Target, an HMA domain-containing protein from an Alphaproteobacteria bacterium: MSVGTAASALDKTLVTAATQENKTLSFAIENMTCALCPITVRKAMEQVSGVEEVKVDFEAKTATVIFDPKRATPEAIAAASTNAGYPAQVIGKN
Starting binder, an antibody Fv with a heavy and a light chain: VH: QVQLLESGAELARPGASVKLSCKASGYTFTDYGMQWVRQRPGQGLEWIGAIDPKTGETRYSQKFKGKATLTADTSSSTASMQLSSLASEDSAVYYCARFDHTKDYWGQGTSVTVSS VL: DIQMTQSPSSLSASLGGKVTITCKANQDLSGYLAWYQHKPGKGPRLLIYYATKLESGISSRFSGSGSGRDYSFSISNLEPEDAATYYCLQWSNEPETFGGGTKLEIK

Computed backbone of the complex, before any changes:
Amino acid sequence: MSVGTAASALDKTLVTAATQENKTLSFAIENMTCALCPITVRKAMEQVSGVEEVKVDFEAKTATVIFDPKRATPEAIAAASTNAGYPAQVIGKN
Amino acid sequence: QVQLLESGAELARPGASVKLSCKASGYTFTDYGMQWVRQRPGQGLEWIGAIDPKTGETRYSQKFKGKATLTADTSSSTASMQLSSLASEDSAVYYCARFDHTKDYWGQGTSVTVSS
Amino acid sequence: DIQMTQSPSSLSASLGGKVTITCKANQDLSGYLAWYQHKPGKGPRLLIYYATKLESGISSRFSGSGSGRDYSFSISNLEPEDAATYYCLQWSNEPETFGGGTKLEIK
């Protein structure tokens, strides 16, 4: 009887994907007065490289953004909304 | 390019319901809101409401709450409006429009006629 | 709802002339006003947004001005294709509301 020992070449078979350390920040949004203005803000912010998710709250006049801080900055995210006609400023602290 | 193609004319009896459709092409359907506007004969334009196709969230003018129901089907890139409890006052041309406030695209309009 | 009073309701003008249409709101719009052209059998067409900004591809014969509650729209050097109904639209507050429209005829 021989027990076949599979030569394990699995030294890289379980490569764990690098965990992305996202940040969440909220922005105050001006000019967001119409029913679908939130969609324009969301689209503008989502187009910033490194932005993962944008949730716009029309009643609070805020956008909450989840992003990869190695690829996106709060300033670039705010600028994207501002350039689309919706001035944005970070609210709260990092 | 961007196109919004609305469904064909509707003839309905009072009390019935109709469902109008607006098929979008030439852009990512979920990136823009869809609004609905009507024009009654001899009248100006009236805003009905809007839908966010990504979330399904809707907003309505108070006048049209209970009258209009907006939906969006992302698999077919189609926005729809159901008009319920039709009355003669609902006879109008109904437009869908991609919402951007800086650049809009409009459908050709769907005529709805409510007659006894 | 914001009430929009658009004047006049109709007007006639000669080719090459100039017309001015006004919209007055019952509250401050802060420039959140657009102007649309509407011809029978077609969807409306955006001409001016943010009260004064010309939409891409629209002739500079169209212009908008105003602030607060009072806004104006002008067409210079009128052409036959300018015959249409014109509407202002406020988007300062939900629900968005249109003016009553101005039907322009070219003689």

Residues are numbered sequentially along each chain as shown, not by an antibody scheme. The structures here are computed, and so is every effect, each obtained by comparing how a structure prediction model scores the interface of one design against another; nothing is measured, and whether any of these designs really binds is unknown.

The site on the target combines a loop (N31, T33, C34, A35), the helix that follows it (L36 through Q47), the F58/E59 segment and a second loop around G85 and Y86. It is greasy near A35, L36, I39 and F58, and charged further along the helix, where R42 and K43 sit close to E46. In the starting design the heavy chain covers most of the helix: D31 and Y32 rest against K43, A50 against L36, and D52 pairs with R42. Heavy R59 reaches A35 and F58, while F99 and H101 lie over the C34 region. The light chain holds the N31/T33 loop through Y32, W91 and S92. This design is the first reference.

The first variant carries heavy G33A, in CDR-H1. G33A likely disfavors complex formation, a plain loss in the prediction. In the reference, G33 sits at the edge of target L36 and I39 with only marginal contact. The model cannot place A33 with confidence, so no new contacts can be read. The added methyl may simply be more than this close spot accommodates. The reference stays as it is.

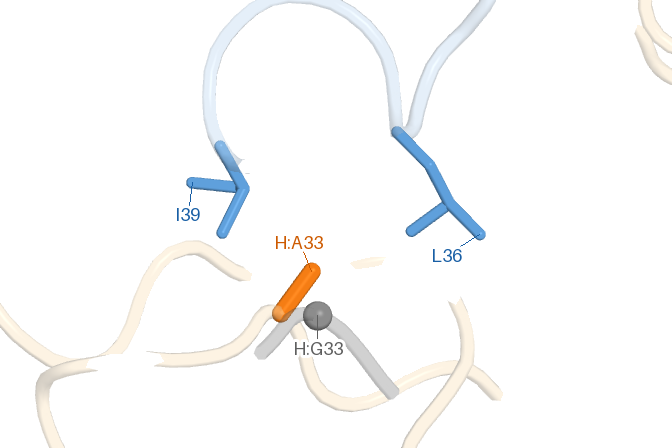
Heavy G33A, with the old side chain in gray, the new one in orange and target L36 and I39 in blue. Only one of the repeated predictions is pictured each time, with dashes for its possible hydrogen bonds; some don't hold up in repeat predictions, and the text doesn't count them.

Next comes heavy R59V, in CDR-H2. The R59V variant is predicted to lose affinity for the target, again by a plain margin. R59 lies along target A35 and F58, and V59 has no reliably modelled position there. Valine is shorter and uncharged, so it probably cannot replace the long arginine's reach. The reference is still the starting design.

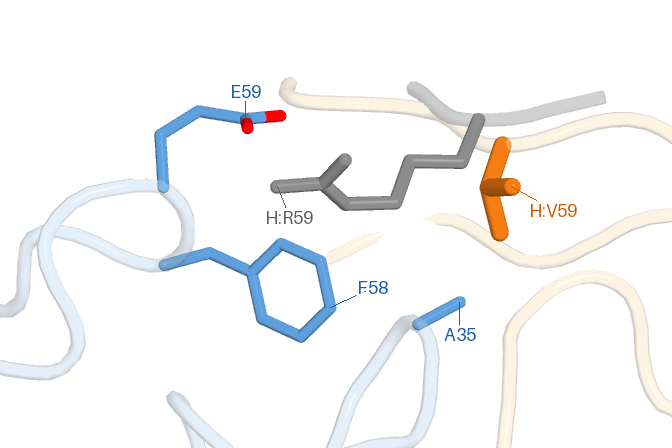
Heavy R59V, laid onto the earlier design's pose, with target A35, F58 and E59.

The third variant carries heavy F99W, in CDR-H3. Binding was evaluated computationally for F99W, which helped predicted binding plainly. F99 touches target C34 and L36; W99 keeps C34 but is no longer seen against L36. The contact list therefore does not explain the gain, though a larger aromatic ring may suit this mostly nonpolar area. F99W is carried forward into the new reference.

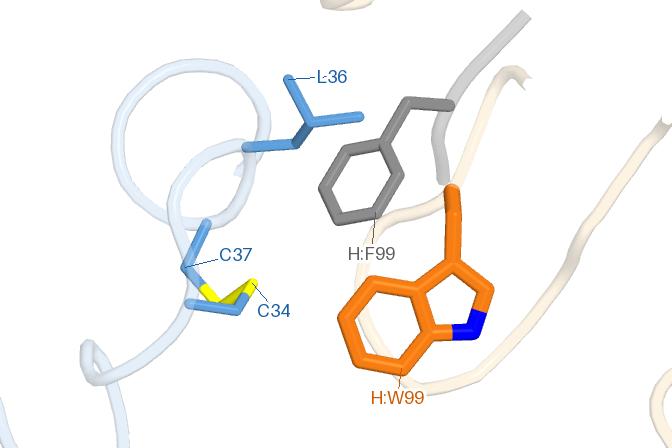
Heavy F99W, with target C34, L36 and C37.

Heavy D31R, in CDR-H1, is tried on that reference. The D31R replacement, within the binding region, is predicted to favor binding to the target, a plain improvement. Both D31 and R31 lie against target K43, so an acid facing a lysine gives way to a base, which is not an obvious gain on charge alone. Other contacts shift too: heavy D100 now forms a salt bridge with K43, light Y32 hydrogen-bonds to the backbone of G85, and light E94 settles on C34. In exchange, heavy W99 and light E96 leave C34, and light W91 loses its backbone hydrogen bond to T33. The new D100 pairing may offset the extra positive charge. D31R joins the reference.

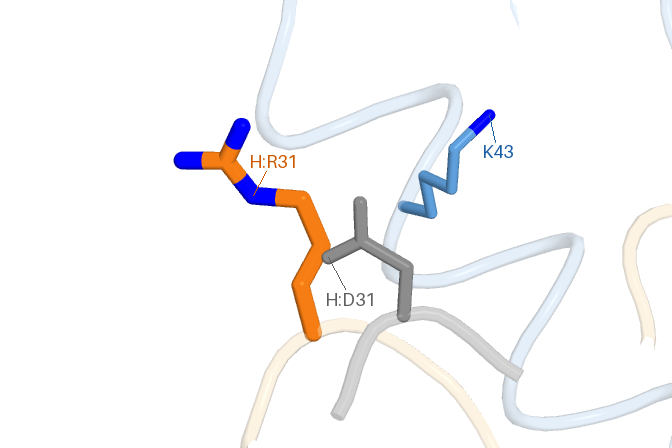
Heavy D31R, with target K43.

The next variant moves to the light chain: Y32R, in CDR-L1. As a result of light Y32R, affinity toward the target is gained in the prediction, and by a large margin. Y32 packs against target N31 and hydrogen-bonds to it and to the backbone of G85. R32 stays on N31, hydrogen-bonds to the backbones of both N31 and G85, and adds packing on Y86. Heavy R31 also gains a salt bridge with target E46, while heavy W99 leaves L36 and light E96 leaves A35. A long, polar side chain that can engage both loops is a likely reason for the gain. Light Y32R becomes part of the reference.

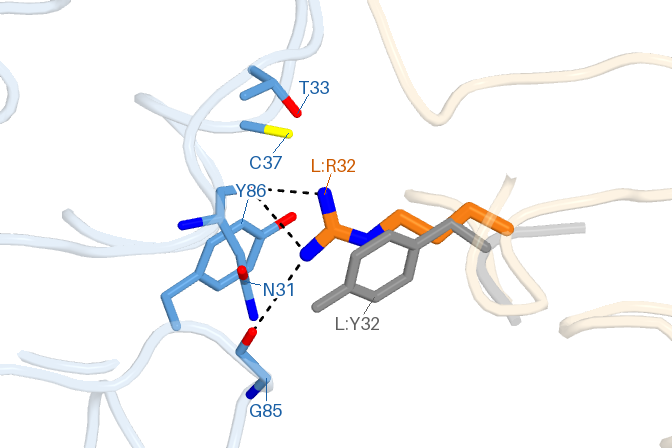
Light Y32R, with target N31, T33, C37, G85 and Y86.

Light E96M, in CDR-L3, follows. Mutant light E96M: predicted target binding plainly diminished. In the reference the E96 side chain hydrogen-bonds to the backbone of target A35; M96 gives that up and packs on L36 instead. Heavy W99 also returns to L36 and heavy H101 picks up contacts with T40, but light E94 loses F58. Methionine cannot make the hydrogen bond that glutamate makes, and the extra greasy contact does not appear to compensate. The reference is unchanged.

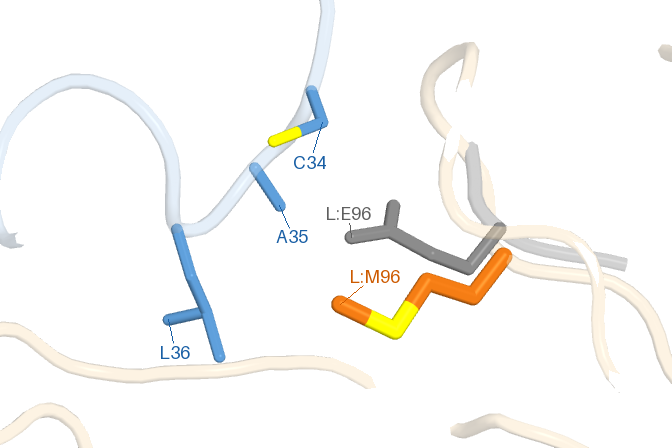
Light E96M, with target C34, A35 and L36.

Heavy H101Y, in CDR-H3, comes next. H101Y likely leaves complex formation about where it was, according to the model. H101 packs on target L36. Y101 keeps that contact, adds C34 and hydrogen-bonds to the backbone of L36. These additions bring no clear predicted benefit, and the contacts do not say why. The reference keeps H101.

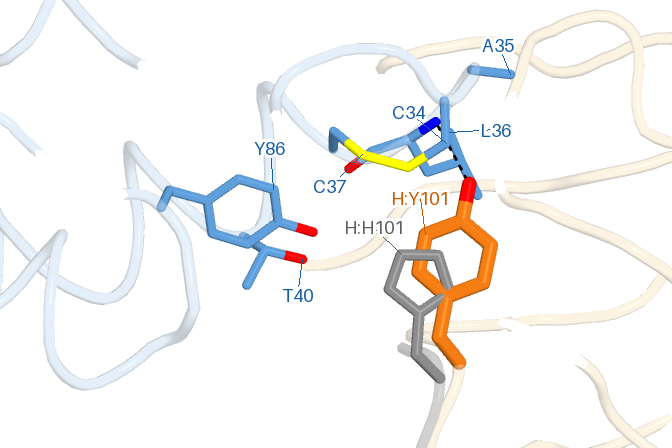
Heavy H101Y, with target C34, A35, L36, C37, T40 and Y86.

Heavy T55I, in CDR-H2, is then placed on the reference. The T55I variant is predicted to keep roughly the affinity of the reference. T55 only grazes target R42, and I55 does the same; elsewhere heavy H101 gains contact with C37. With so little contact before or after, the change from polar to greasy probably has little to act on. T55 remains.

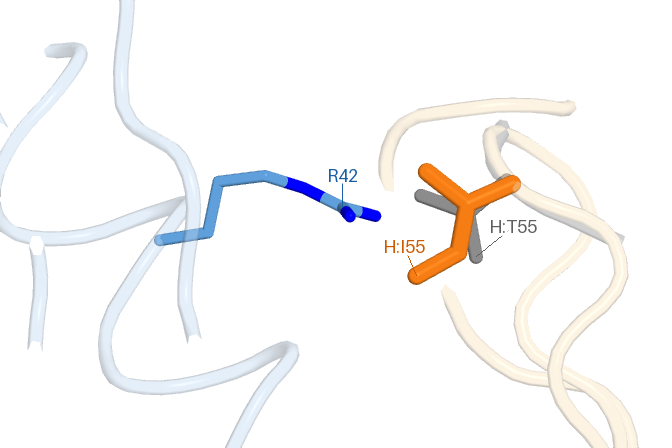
Heavy T55I, with target R42.

Heavy R59L returns to the arginine of CDR-H2. Binding was evaluated in the model for R59L, which hurt predicted binding badly. In the present reference R59 does more than lie on target A35 and F58: it also forms a salt bridge with E59. L59 has no dependable modelled position. Leucine is greasy enough for A35 and F58 but has no charge to offer E59, a likely part of the loss. R59 stays in the reference.

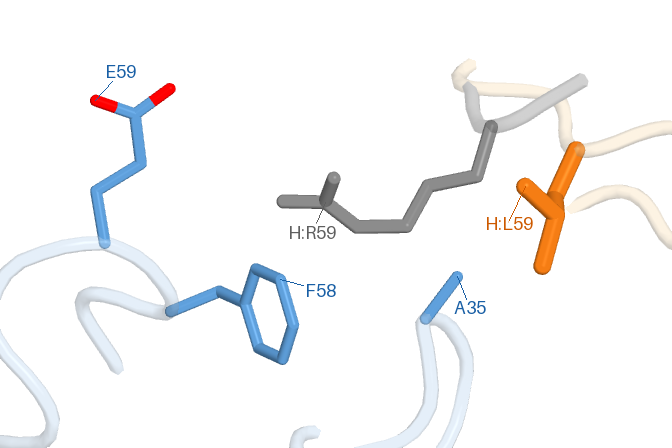
Heavy R59L, with target A35, F58 and E59.

Heavy Y32K, in CDR-H1, is the next replacement. Y32K, within the binding region, is predicted to disfavor binding to the target strongly. Y32 packs on target K43; K32 puts a second positive charge beside it. Heavy R31 also loses its packing on K43, and heavy D100 loses its salt bridge with the same lysine, while heavy W99 gains L36. Repulsion between like charges is the plain inference. The reference keeps Y32.

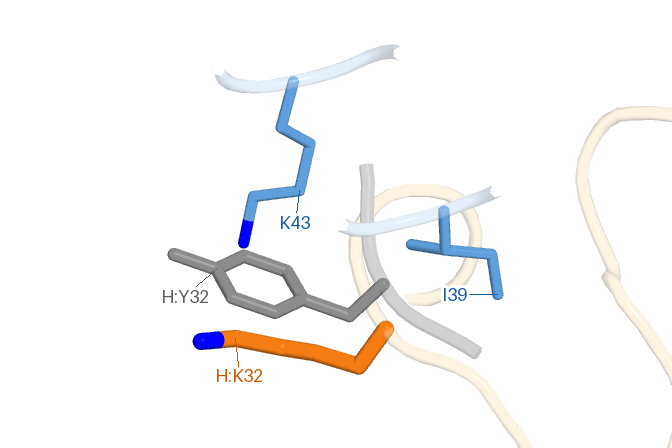
Heavy Y32K, with target I39 and K43.

Heavy R59M tests a longer, flexible nonpolar side chain at the same CDR-H2 position. As a result of R59M, affinity toward the target is lost in the prediction, by a large margin. M59 still touches target A35 but gives up F58 and the salt bridge with E59. Heavy W47 also leaves A35, R31 leaves K43, and H101 trades L36 for T40, while W99 gains L36 and light Y50 gains a hydrogen bond to the backbone of A84. Length without charge seems insufficient here. The reference is unchanged.

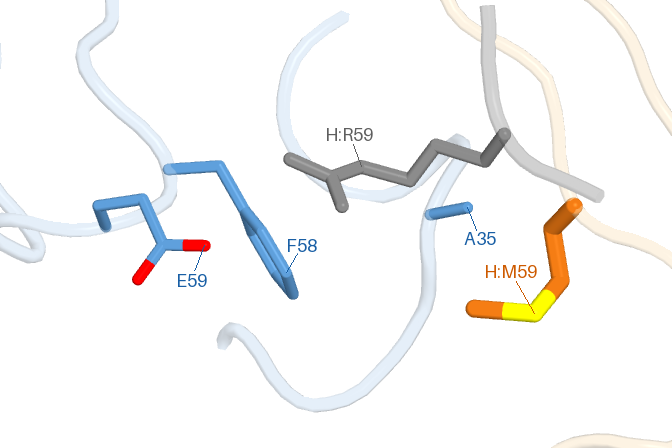
Heavy R59M, with target A35, F58 and E59.

Heavy T30Y, at the edge of the site in CDR-H1, follows. Mutant T30Y: predicted target binding preserved, more or less. T30 makes a hydrogen bond to target R42 through its own backbone; Y30 has only a marginal contact there. Heavy R31 loses both K43 and E46, and H101 leaves L36 for C37 and T40, while W99 gains L36. Why losses of this kind leave the prediction nearly level is not clear from the contacts. T30 is retained.

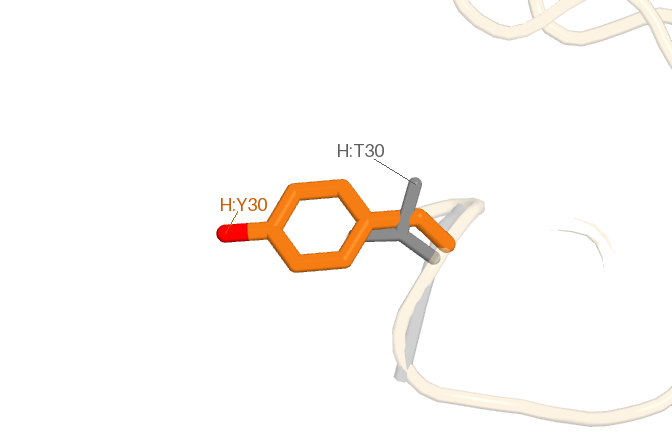
Heavy T30Y, with no target residue close enough to be drawn.

Heavy G33I goes back to the glycine of CDR-H1. G33I likely disfavors complex formation, and the predicted loss is large. G33 lies at the margin of target L36 and I39, and the model finds no reliable place for I33. Although isoleucine is as greasy as its neighbors, its bulk is probably too much for the space. The reference keeps G33.

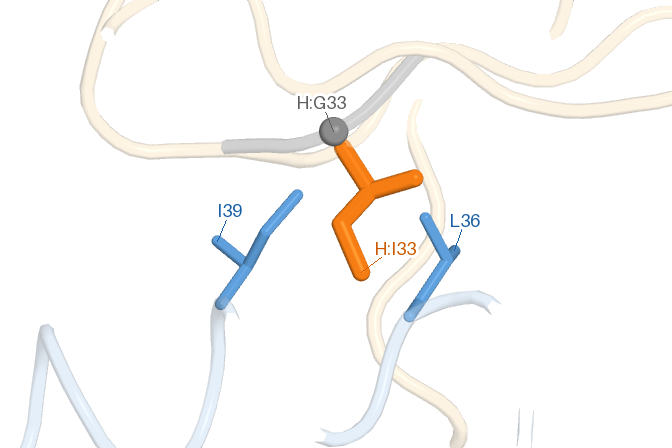
Heavy G33I, laid onto the earlier design's pose, with target L36 and I39.

Heavy G33L places a different branched side chain at that glycine. The G33L variant is predicted to lose much of its affinity for the target. As before, the slight contact with target L36 and I39 is replaced by a side chain whose position cannot be trusted. Size again seems the likeliest problem. G33 stays.

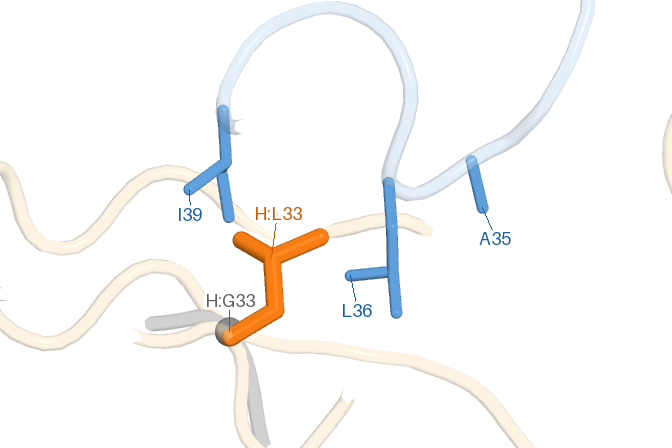
Heavy G33L, laid onto the earlier design's pose, with target A35, L36 and I39.

Light E96L returns to CDR-L3. Binding was evaluated computationally for light E96L, which hurt predicted binding by a large margin. The hydrogen bond from E96 to the backbone of target A35 disappears, and L96 settles into no lasting contact. Heavy R59 also loses its salt bridge with E59, R31 leaves K43, and H101 gives up L36 for T40, while W99 gains L36. Loss of the polar group is a likely contributor. E96 remains in the reference.

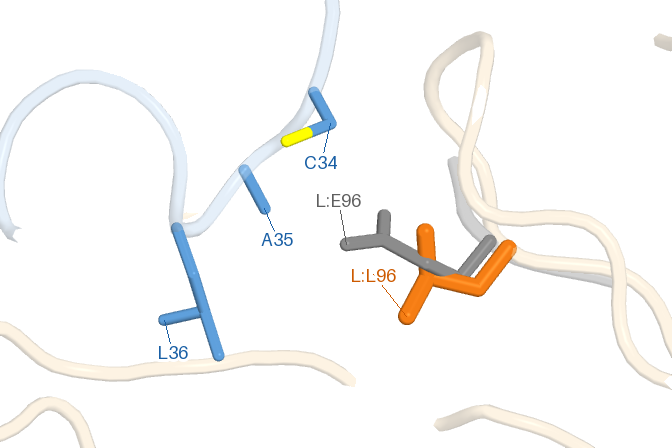
Light E96L, with target C34, A35 and L36.

The last variant carries heavy D52R, in CDR-H2. D52R, within the binding region, is predicted to disfavor binding to the target, and heavily. D52 packs on target I39 and forms a salt bridge with R42; R52 cannot be placed with confidence. Swapping an acid for a base opposite an arginine probably turns attraction into repulsion. D52 stays, and so does the reference.

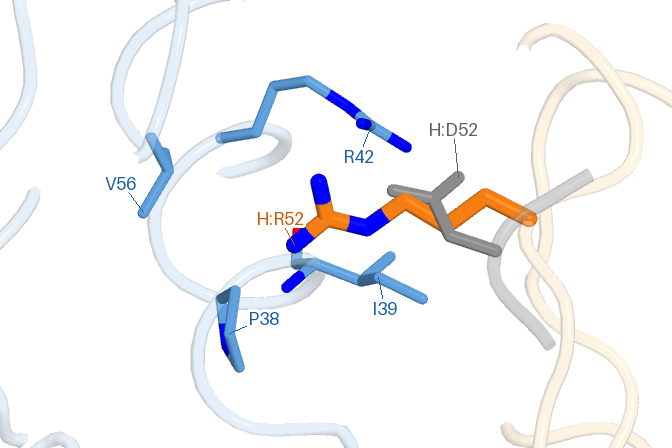
Heavy D52R, laid onto the earlier design's pose, with target P38, I39, R42 and V56.

The best design overall is therefore the starting Fv with heavy F99W, heavy D31R and light Y32R, predicted to be far better than the start: VH: QVQLLESGAELARPGASVKLSCKASGYTFTRYGMQWVRQRPGQGLEWIGAIDPKTGETRYSQKFKGKATLTADTSSSTASMQLSSLASEDSAVYYCARWDHTKDYWGQGTSVTVSS VL: DIQMTQSPSSLSASLGGKVTITCKANQDLSGRLAWYQHKPGKGPRLLIYYATKLESGISSRFSGSGSGRDYSFSISNLEPEDAATYYCLQWSNEPETFGGGTKLEIK

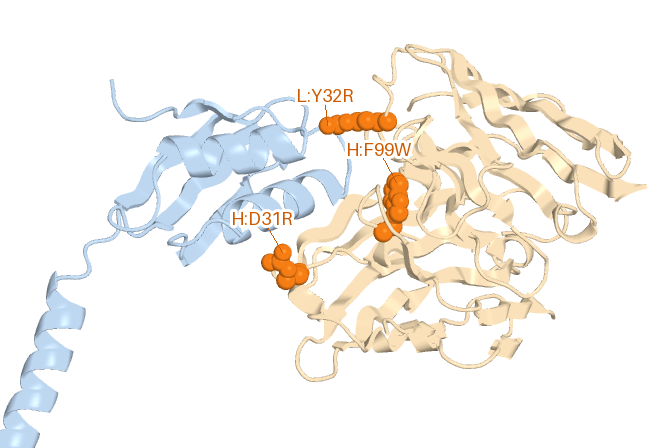
The whole final complex, target in pale blue and binder in pale orange, with the side chains that differ from the start shown as orange spheres.

For the next binder to this site, the predictions favor keeping heavy R59 as a long, positively charged side chain that can cover A35 and F58 and pair with E59; valine, leucine and methionine all fall short. They favor an acid at heavy D52 to meet R42, and no side chain at heavy G33, where alanine already costs something and larger groups cost more. At heavy 32, tyrosine suits K43 and lysine does not. Heavy R31 is favored over aspartate, though its benefit came with other shifts, so its own contact with K43 may not be the cause. A large aromatic at heavy 99 is favored for reasons the contacts leave open. On the light chain, arginine at 32 is favored for bridging the N31 and G85/Y86 loops, and glutamate at 96 for its hydrogen bond to the backbone of A35. Heavy T30, T55 and H101 tolerate the replacements tried, with little predicted gain. What to avoid is added positive charge beside R42 or K43 without an acid to balance it, bulk at heavy G33, and greasy side chains where heavy R59 and light E96 now make polar contacts.